Antibody Fv variants against a UPF0728 protein-like target

An aspartate on a helix of the target, a UPF0728 protein-like sequence from Eumetazoa, lies within hydrogen-bonding reach of both the heavy chain (HC) and the light chain (LC) of an antibody Fv. All structures and binding effects described here are computed predictions, not experimental measurements.

Target sequence: MPQNARALIAYGPYEACYLVEHRKSRLQGVETVLFKDGHTVEFEEIEDWNMVEIWVNGQCVFKCDIRDLDYGSDGDLDPLCKKALEAVREAY

Starting Fv: VH: QVQLQESGPGLVKPSQTLSLTCSFSGFSDDDDDAALGWIRQPSGKGLEWLAYIDHKDNPDYNPSLKSRLTISKDTSKNQVSLKITSVTAADTAVYFCARKEGSRLDYWGQGTLVTVSS VL: DIQMTQSTSSLSASVGDRVTITCRASQRIIPMLAWYQQKPGKAVKLLIYYADLLESGVPSRFSGSGSGTDYTLTISSLQQEDFATYFCQQTFSKSETFGQGTKLEIK

Structure prediction before any mutation:
Amino acid sequence: MPQNARALIAYGPYEACYLVEHRKSRLQGVETVLFKDGHTVEFEEIEDWNMVEIWVNGQCVFKCDIRDLDYGSDGDLDPLCKKALEAVREAY
Amino acid sequence: QVQLQESGPGLVKPSQTLSLTCSFSGFSDDDDDAALGWIRQPSGKGLEWLAYIDHKDNPDYNPSLKSRLTISKDTSKNQVSLKITSVTAADTAVYFCARKEGSRLDYWGQGTLVTVSS
Amino acid sequence: DIQMTQSTSSLSASVGDRVTITCRASQRIIPMLAWYQQKPGKAVKLLIYYADLLESGVPSRFSGSGSGTDYTLTISSLQQEDFATYFCQQTFSKSETFGQGTKLEIK
Repeated sequence: MPQNARALIAYGPYEACYLVEHRKSRLQGVETVLFKDGHTVEFEEIEDWNMVEIWVNGQCVFKCDIRDLDYGSDGDLDPLCKKALEAVREAY
Repeated sequence: QVQLQESGPGLVKPSQTLSLTCSFSGFSDDDDDAALGWIRQPSGKGLEWLAYIDHKDNPDYNPSLKSRLTISKDTSKNQVSLKITSVTAADTAVYFCARKEGSRLDYWGQGTLVTVSS
Repeated sequence: DIQMTQSTSSLSASVGDRVTITCRASQRIIPMLAWYQQKPGKAVKLLIYYADLLESGVPSRFSGSGSGTDYTLTISSLQQEDFATYFCQQTFSKSETFGQGTKLEIK
């Protein structure tokens, strides 16, 4: 049965290539696995460096360090993306 | 392979400054994801993180000890150092150097015992 | 600060036993919890991160579970080399904290 959560991904800046900025390249895997499971994803920048939080229905259900997420568009093999998906599913 | 080795004074008198050095190898200290840091363990007690320093030399200190701690890194020598001022017997512990990769402390040194005693 | 409590300070078991070590956080830590193995005079070894992800090179007899405030480390078939102290760590807050450790004694 499809789960149609509205997931907010709050993410902080992190440093790469000598620049600290908000980047979504490490979030692509999480976005992809949530989208494939039928959820919608919105992004919000936050000031906390390295932080990723996933919010469903006003509750933070998952948190990680963005540097622990793999680069790329395919989150199917990233164990942390799988954990994020499970957390969103369990929010219902 | 990643290796970390602590060096310390063994014995320090109360009120003095404790200085520790960690030599590291097997990775670049400009890895954007990595930090180096210090964790201590008093005898028969739990672990307490002290400080981390990232690839850009930004320190991060345990707030309860921040006023007494200084962490620094010497890239030319592949060393990270910690100073603890005004030591007391409560600072007697085994001091570990560790690498923090993202959220993980994936490599640790063997530890070095520092005793604070008159 | 988030307090991490390991309610058992010491436990004894035999080779081959299934052993479970518990860790409780004073608040939810979602799921930023790690498990470490400490042997005297040796470097500390990371076993588990994010509650249940096995670190590379760690034997598959080690596993983690839990969510919210309650977490466990399980050794499915205890080996002689598993005599050690095990402790948990939360990395959820900036003031990262460790449990006080559980000493596993092998008879």

Numbering is sequential along each chain and follows no antibody scheme. The aspartate, target Asp68, comes shortly after a strand that includes Cys60 to Asp65. The LC lies against this strand and the target helix bearing Pro79, Leu80 and Lys83, while the HC reaches target Glu15, Tyr18 and Arg67. Each trial mutates the best design so far, called the template, and is compared with it.

Trial 1. LC tyrosine 50, in CDR-L2, is mutated to leucine. The tyrosine rests against target Cys64, Asp68, Leu80 and Lys83, and hydrogen-bonds to Asp68, to the Asp65 backbone and, through its own backbone, to Lys83. The mutation is predicted to impair binding. No reliable complex emerges, but leucine lacks both the ring and the hydroxyl, a likely handicap in this partly polar site.

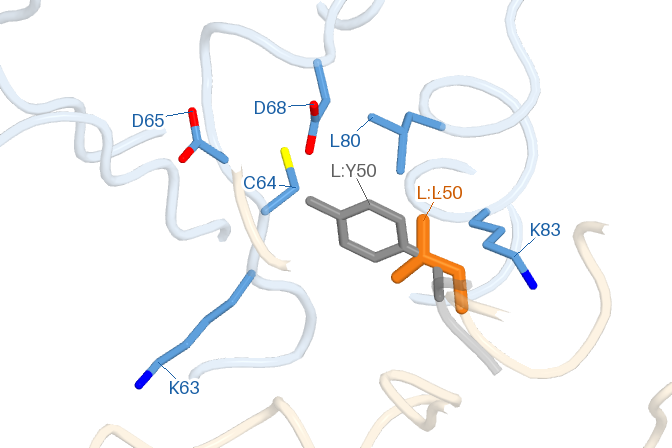
LC tyrosine 50 to leucine, with the old side chain in gray, the new in orange, and target residues including Asp65, Asp68 and Leu80 in blue. These views use one predicted model apiece and draw its polar contacts as dashes; only those that persist from model to model count as bonds in the text.

Trial 2. HC serine 103 to tyrosine is combined with LC tyrosine 50 to histidine. The serine, in CDR-H3, hydrogen-bonds to target Asp68, as does LC Tyr50. The binder with both mutations is a weaker predicted hit than the template. Its placement is uncertain; disturbed bonding around Asp68 is plausible, although neither mutation can be blamed individually.

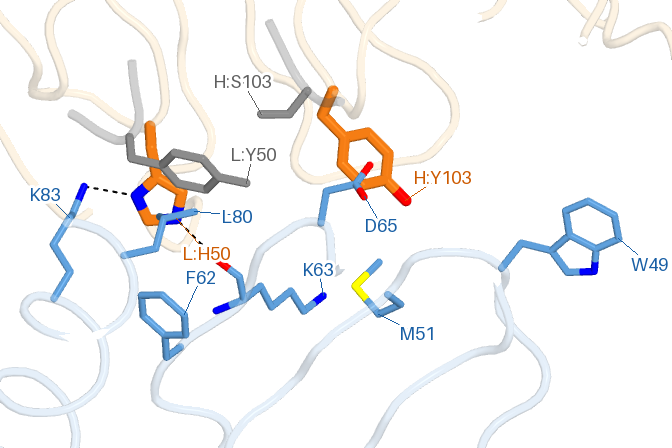
LC tyrosine 50 to histidine and HC serine 103 to tyrosine, with target Trp49, Met51, Asp65 and Lys83.

Trial 3. HC histidine 55 to phenylalanine accompanies LC leucine 53 to valine. The histidine, in CDR-H2, hydrogen-bonds to target Glu15, and the leucine, in CDR-L2, touches target Pro79 and Lys83. The pair is expected to weaken binding. The new contacts cannot be assigned. Phenylalanine cannot supply the hydrogen bond and valine has less reach, so either could contribute.

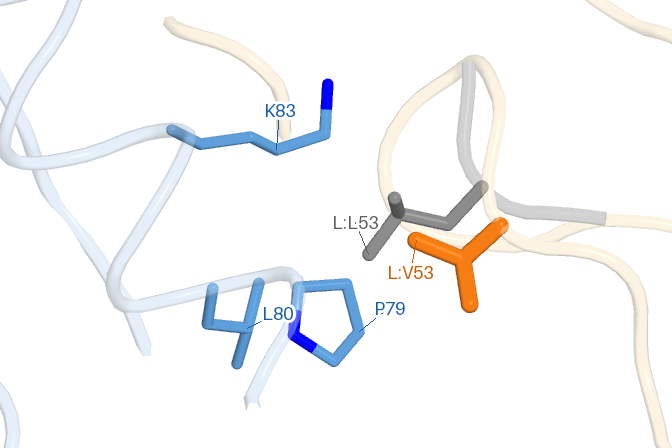
LC leucine 53 to valine, beside target Pro79, Leu80 and Lys83.

Trial 4. LC tyrosine 50, which spans target Cys64, Asp68 and Leu80, is mutated to isoleucine. If so edited, the Fv is predicted to bind less strongly. The bound arrangement is unresolved, but the result agrees with that for leucine in suggesting that hydrophobic bulk alone is insufficient here.

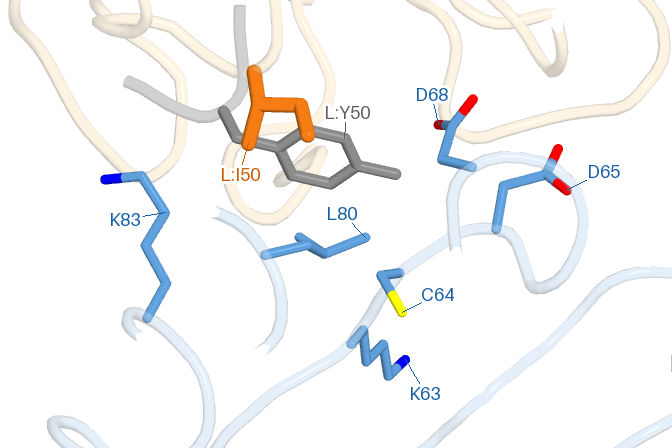
LC tyrosine 50 to isoleucine, with target Cys64, Asp65, Asp68 and Leu80.

Trial 5. LC isoleucine 30 to leucine, in CDR-L1, is paired with LC phenylalanine 92 to tyrosine, in CDR-L3. The isoleucine lies along target Cys60, Val61 and Phe62, and both residues hydrogen-bond through their backbones to target Lys63. When the pair is applied, modelled binding strengthens, and this variant becomes the template. Both new residues keep the old contacts, which therefore explain neither the gain nor which mutation supplies it.

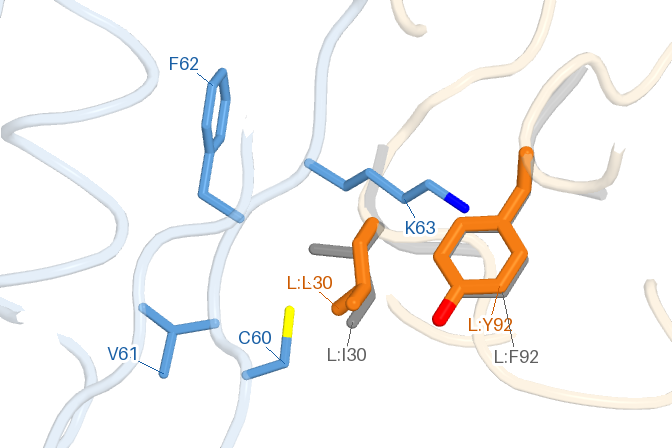
LC isoleucine 30 to leucine and LC phenylalanine 92 to tyrosine, along target Cys60 to Lys63.

Trial 6. LC tyrosine 50 to serine replaces the side chain that bonds to target Asp65 and Asp68. The mutation impairs predicted binding. Serine only grazes those aspartates, probably because its hydroxyl sits too near the backbone. The Fv shifts: HC Asp33 gains a salt bridge to target Arg26, but HC His55 loses its bond to target Glu15, and LC Leu30 leaves target Cys60 and Phe62.

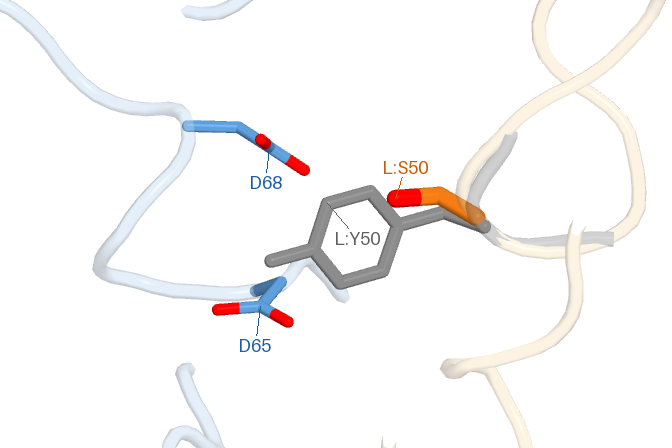
LC tyrosine 50 to serine near target Asp65 and Asp68, with the old binder superposed on the new pose.

Trial 7. LC proline 31 to serine is made together with LC tyrosine 50 to leucine. The proline touches target Phe62, and the tyrosine bridges the strand and neighbouring helices. This binder is a far weaker predicted hit than the template. No dependable geometry is available. Leucine presumably costs what it did before, and serine may loosen CDR-L1, though its share is not isolated.

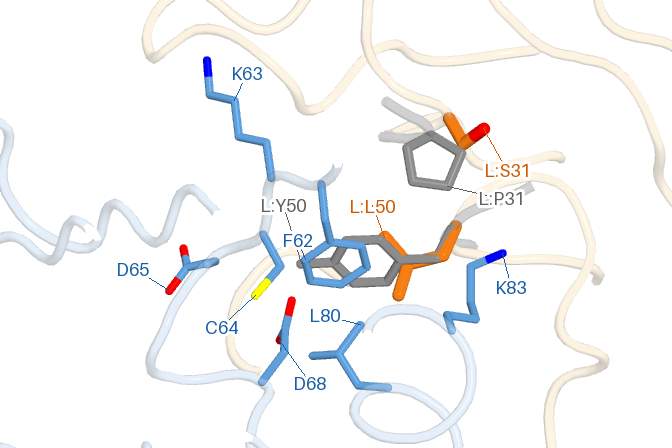
LC proline 31 to serine and LC tyrosine 50 to leucine, with target Phe62, Asp68 and Lys83.

Trial 8. LC methionine 32, lying across target Lys63 and Cys64, is mutated to valine. The mutation is expected to weaken binding greatly. The Fv cannot be placed with confidence; a short, branched side chain may fail to follow the strand surface as flexible methionine does.

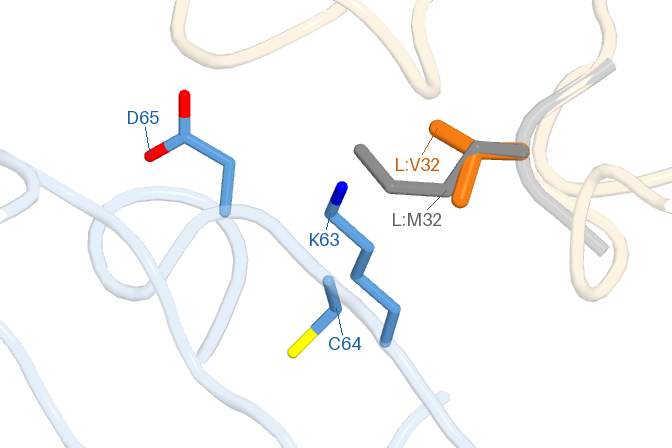
LC methionine 32 to valine, beside target Lys63, Cys64 and Asp65.

Trial 9. LC tyrosine 50 to phenylalanine keeps the ring and removes the hydroxyl that bonds to target Asp68 and the Asp65 backbone. With this mutation, the Fv is predicted to bind far less strongly. Although no trustworthy complex results, the comparison points to the hydroxyl as important. The contacts do not explain why the penalty exceeds that of serine.

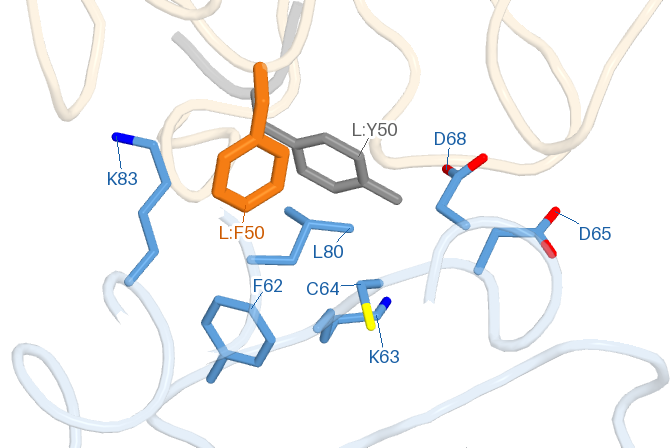
LC tyrosine 50 to phenylalanine, with target Cys64, Asp65, Asp68 and Leu80.

Trial 10. HC glycine 102, which sits in CDR-H3 and only brushes target Asp65, Arg67 and Asp68, is mutated to arginine. When this is applied, computed binding strengthens greatly, and the variant becomes the template. The arginine lies against target Arg67 and Asp68 and bonds to the Arg67 backbone, despite the nearby like charge. HC Arg104 gains a salt bridge to Asp68 as HC Ser103 gives up its bonds there. Added packing and charge pairing probably outweigh the losses.

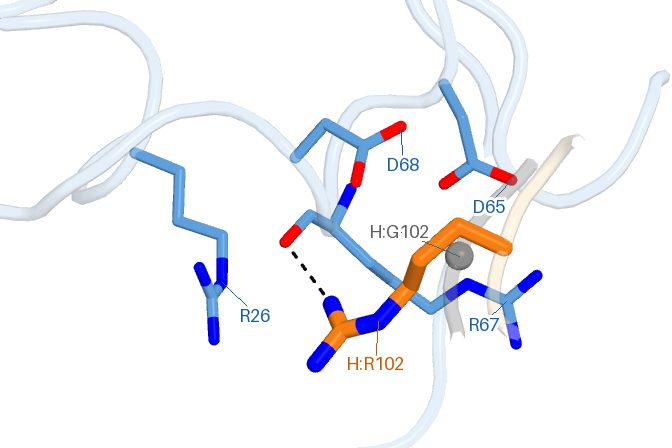
HC glycine 102 to arginine, with target Arg26, Asp65, Arg67 and Asp68.

Trial 11. LC proline 31, in contact with target Phe62, is mutated to tryptophan. The mutation hardly moves predicted binding, and the template is retained. Tryptophan reaches target Ala87, while LC Leu30 loses its backbone bond to target Lys63; the two effects may cancel.

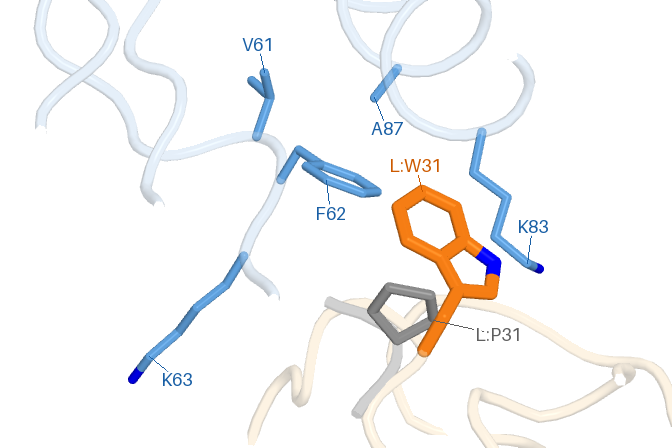
LC proline 31 to tryptophan, with target Phe62, Lys63 and Ala87.

Trial 12. HC arginine 102 to leucine is combined with HC arginine 104 to lysine. The first arginine contacts target Arg67 and Asp68, and the second forms a salt bridge with Asp68. The resulting binder is a weaker predicted hit than the template. In a shifted complex, leucine meets target Asn50, Met51 and Asp65, lysine finds no stable partner, and HC Lys56 loses a salt bridge to target Glu15. Lost charge pairing is a likely cause, attributable only to the pair.

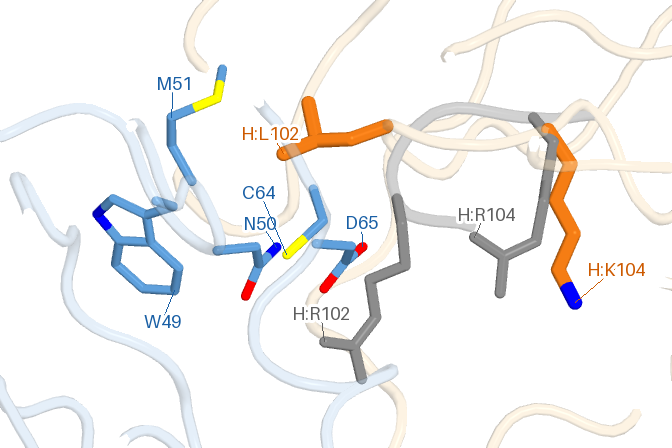
HC arginine 102 to leucine and HC arginine 104 to lysine near target Asn50, Met51 and Asp65, with the old binder superposed on the new pose.

Trial 13. HC arginine 102 to lysine accompanies LC tyrosine 92 to glutamate. The arginine bonds to the backbone of target Arg67, and the tyrosine backbone bonds to target Lys63. The pair is expected to leave binding about as it is, so the template stands. Both positions keep their packing without those bonds, and HC Ser103 gains a bond to target Asp65. Lysine may substitute adequately for arginine, although opposing effects cannot be excluded.

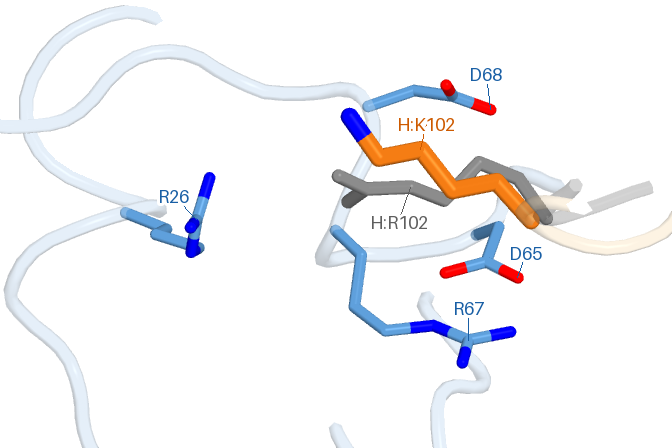
HC arginine 102 to lysine, with target Asp65, Arg67 and Asp68.

Trial 14. LC aspartate 52, which forms a salt bridge from CDR-L2 to target Lys83, is mutated to serine. If so edited, the Fv is predicted to bind much less strongly. Its new contacts are uncertain, but removal of the negative charge facing Lys83 is the simplest explanation.

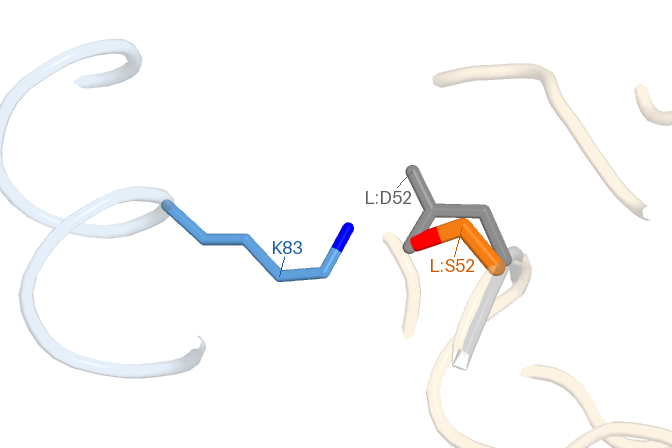
LC aspartate 52 to serine near target Lys83, with the variant superposed on the earlier pose.

Trial 15. LC tyrosine 50, set against target Cys64, Asp68 and Leu80, is mutated to threonine. When this is applied, modelled binding weakens sharply. No well-defined complex is obtained. Like serine, threonine offers a hydroxyl but probably cannot deliver it to target Asp65 and Asp68.

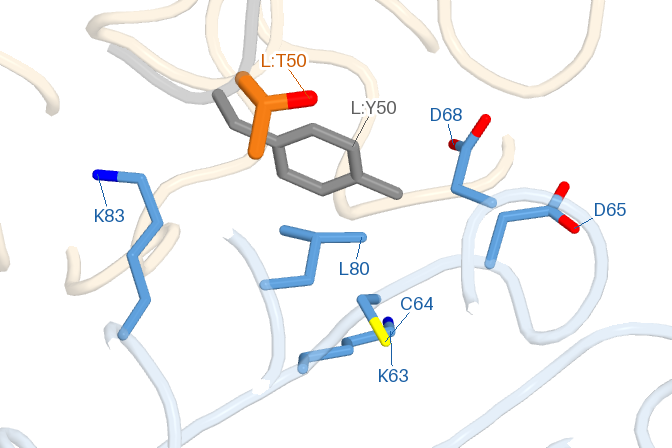
LC tyrosine 50 to threonine near target Asp65, Asp68 and Leu80, with the variant superposed on the earlier pose.

Trial 16. HC aspartate 32, a CDR-H1 residue with no persistent target contact, is mutated to proline. The mutation improves predicted binding and enters the template. Proline rests against target Glu15 and bonds through its backbone to target Arg67, while HC Ser103 gains a bond to target Asp65. It may help by stiffening the loop and removing a negative charge near Glu15.

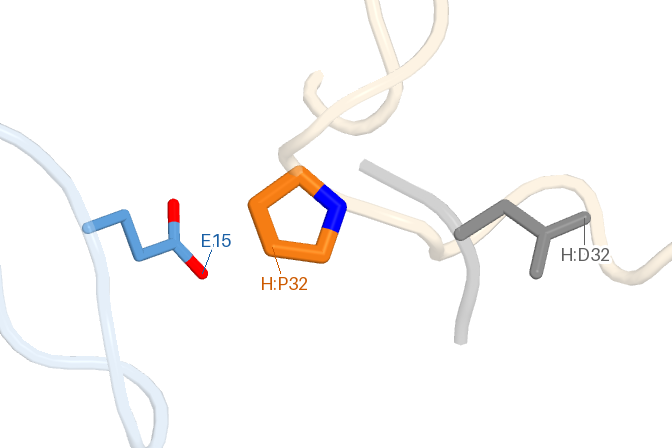
HC aspartate 32 to proline near target Glu15, with the old binder superposed on the new pose.

Trial 17. HC arginine 102 is mutated to glycine. In this template the arginine lies against target Arg67 and forms a salt bridge with target Asp68. The binder with glycine is a weaker predicted hit. Glycine scarcely reaches the target, HC Pro32 loses its bond to Arg67, and HC Arg104 loses its salt bridge as HC Ser103 returns to Asp68. The arginine thus appears to position its neighbours as well as make its own contacts.

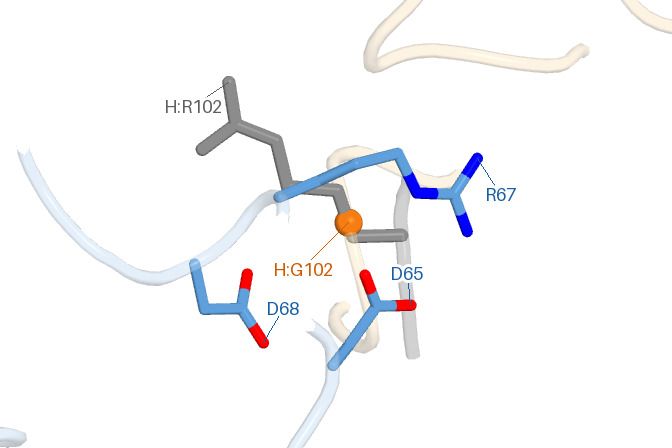
HC arginine 102 to glycine, with target Asp65, Arg67 and Asp68.

The best design is that of trial 16, carrying HC aspartate 32 to proline, HC glycine 102 to arginine, LC isoleucine 30 to leucine and LC phenylalanine 92 to tyrosine. It is predicted to bind far better than the starting Fv, and its interface is modelled with confidence.

Final Fv: VH: QVQLQESGPGLVKPSQTLSLTCSFSGFSDDDPDAALGWIRQPSGKGLEWLAYIDHKDNPDYNPSLKSRLTISKDTSKNQVSLKITSVTAADTAVYFCARKERSRLDYWGQGTLVTVSS VL: DIQMTQSTSSLSASVGDRVTITCRASQRILPMLAWYQQKPGKAVKLLIYYADLLESGVPSRFSGSGSGTDYTLTISSLQQEDFATYFCQQTYSKSETFGQGTKLEIK

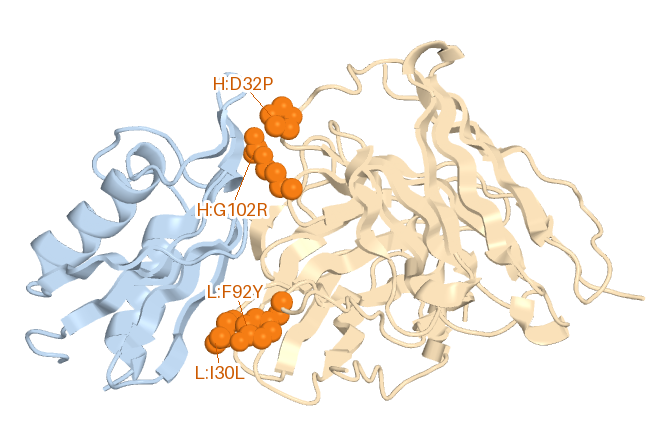
The whole final complex, with the target in pale blue, the binder in pale orange and side chains that differ from the start as orange spheres.

The predictions favor a binder that engages target Asp65, Arg67 and Asp68 with both chains. LC position 50 calls for tyrosine, whose ring appears to fill the site while holding a hydroxyl at the required distance. HC position 102 favors a long, positive side chain, arginine or possibly lysine, with HC Arg104 also pairing with target Asp68. Near target Glu15, proline is preferred to aspartate at HC position 32, and HC His55 supplies a hydrogen bond, though it is never tested alone.

Along the target strand, the favored design keeps flexible LC Met32 and carries LC Leu30 and LC Tyr92, whose benefit is seen only as a pair. LC position 31 tolerates tryptophan without gain, and target Lys83 is best met by the negative charge of LC Asp52. The predictions argue against replacing LC Tyr50, even with phenylalanine, and against valine at LC 32, serine at LC 52 or glycine at HC 102.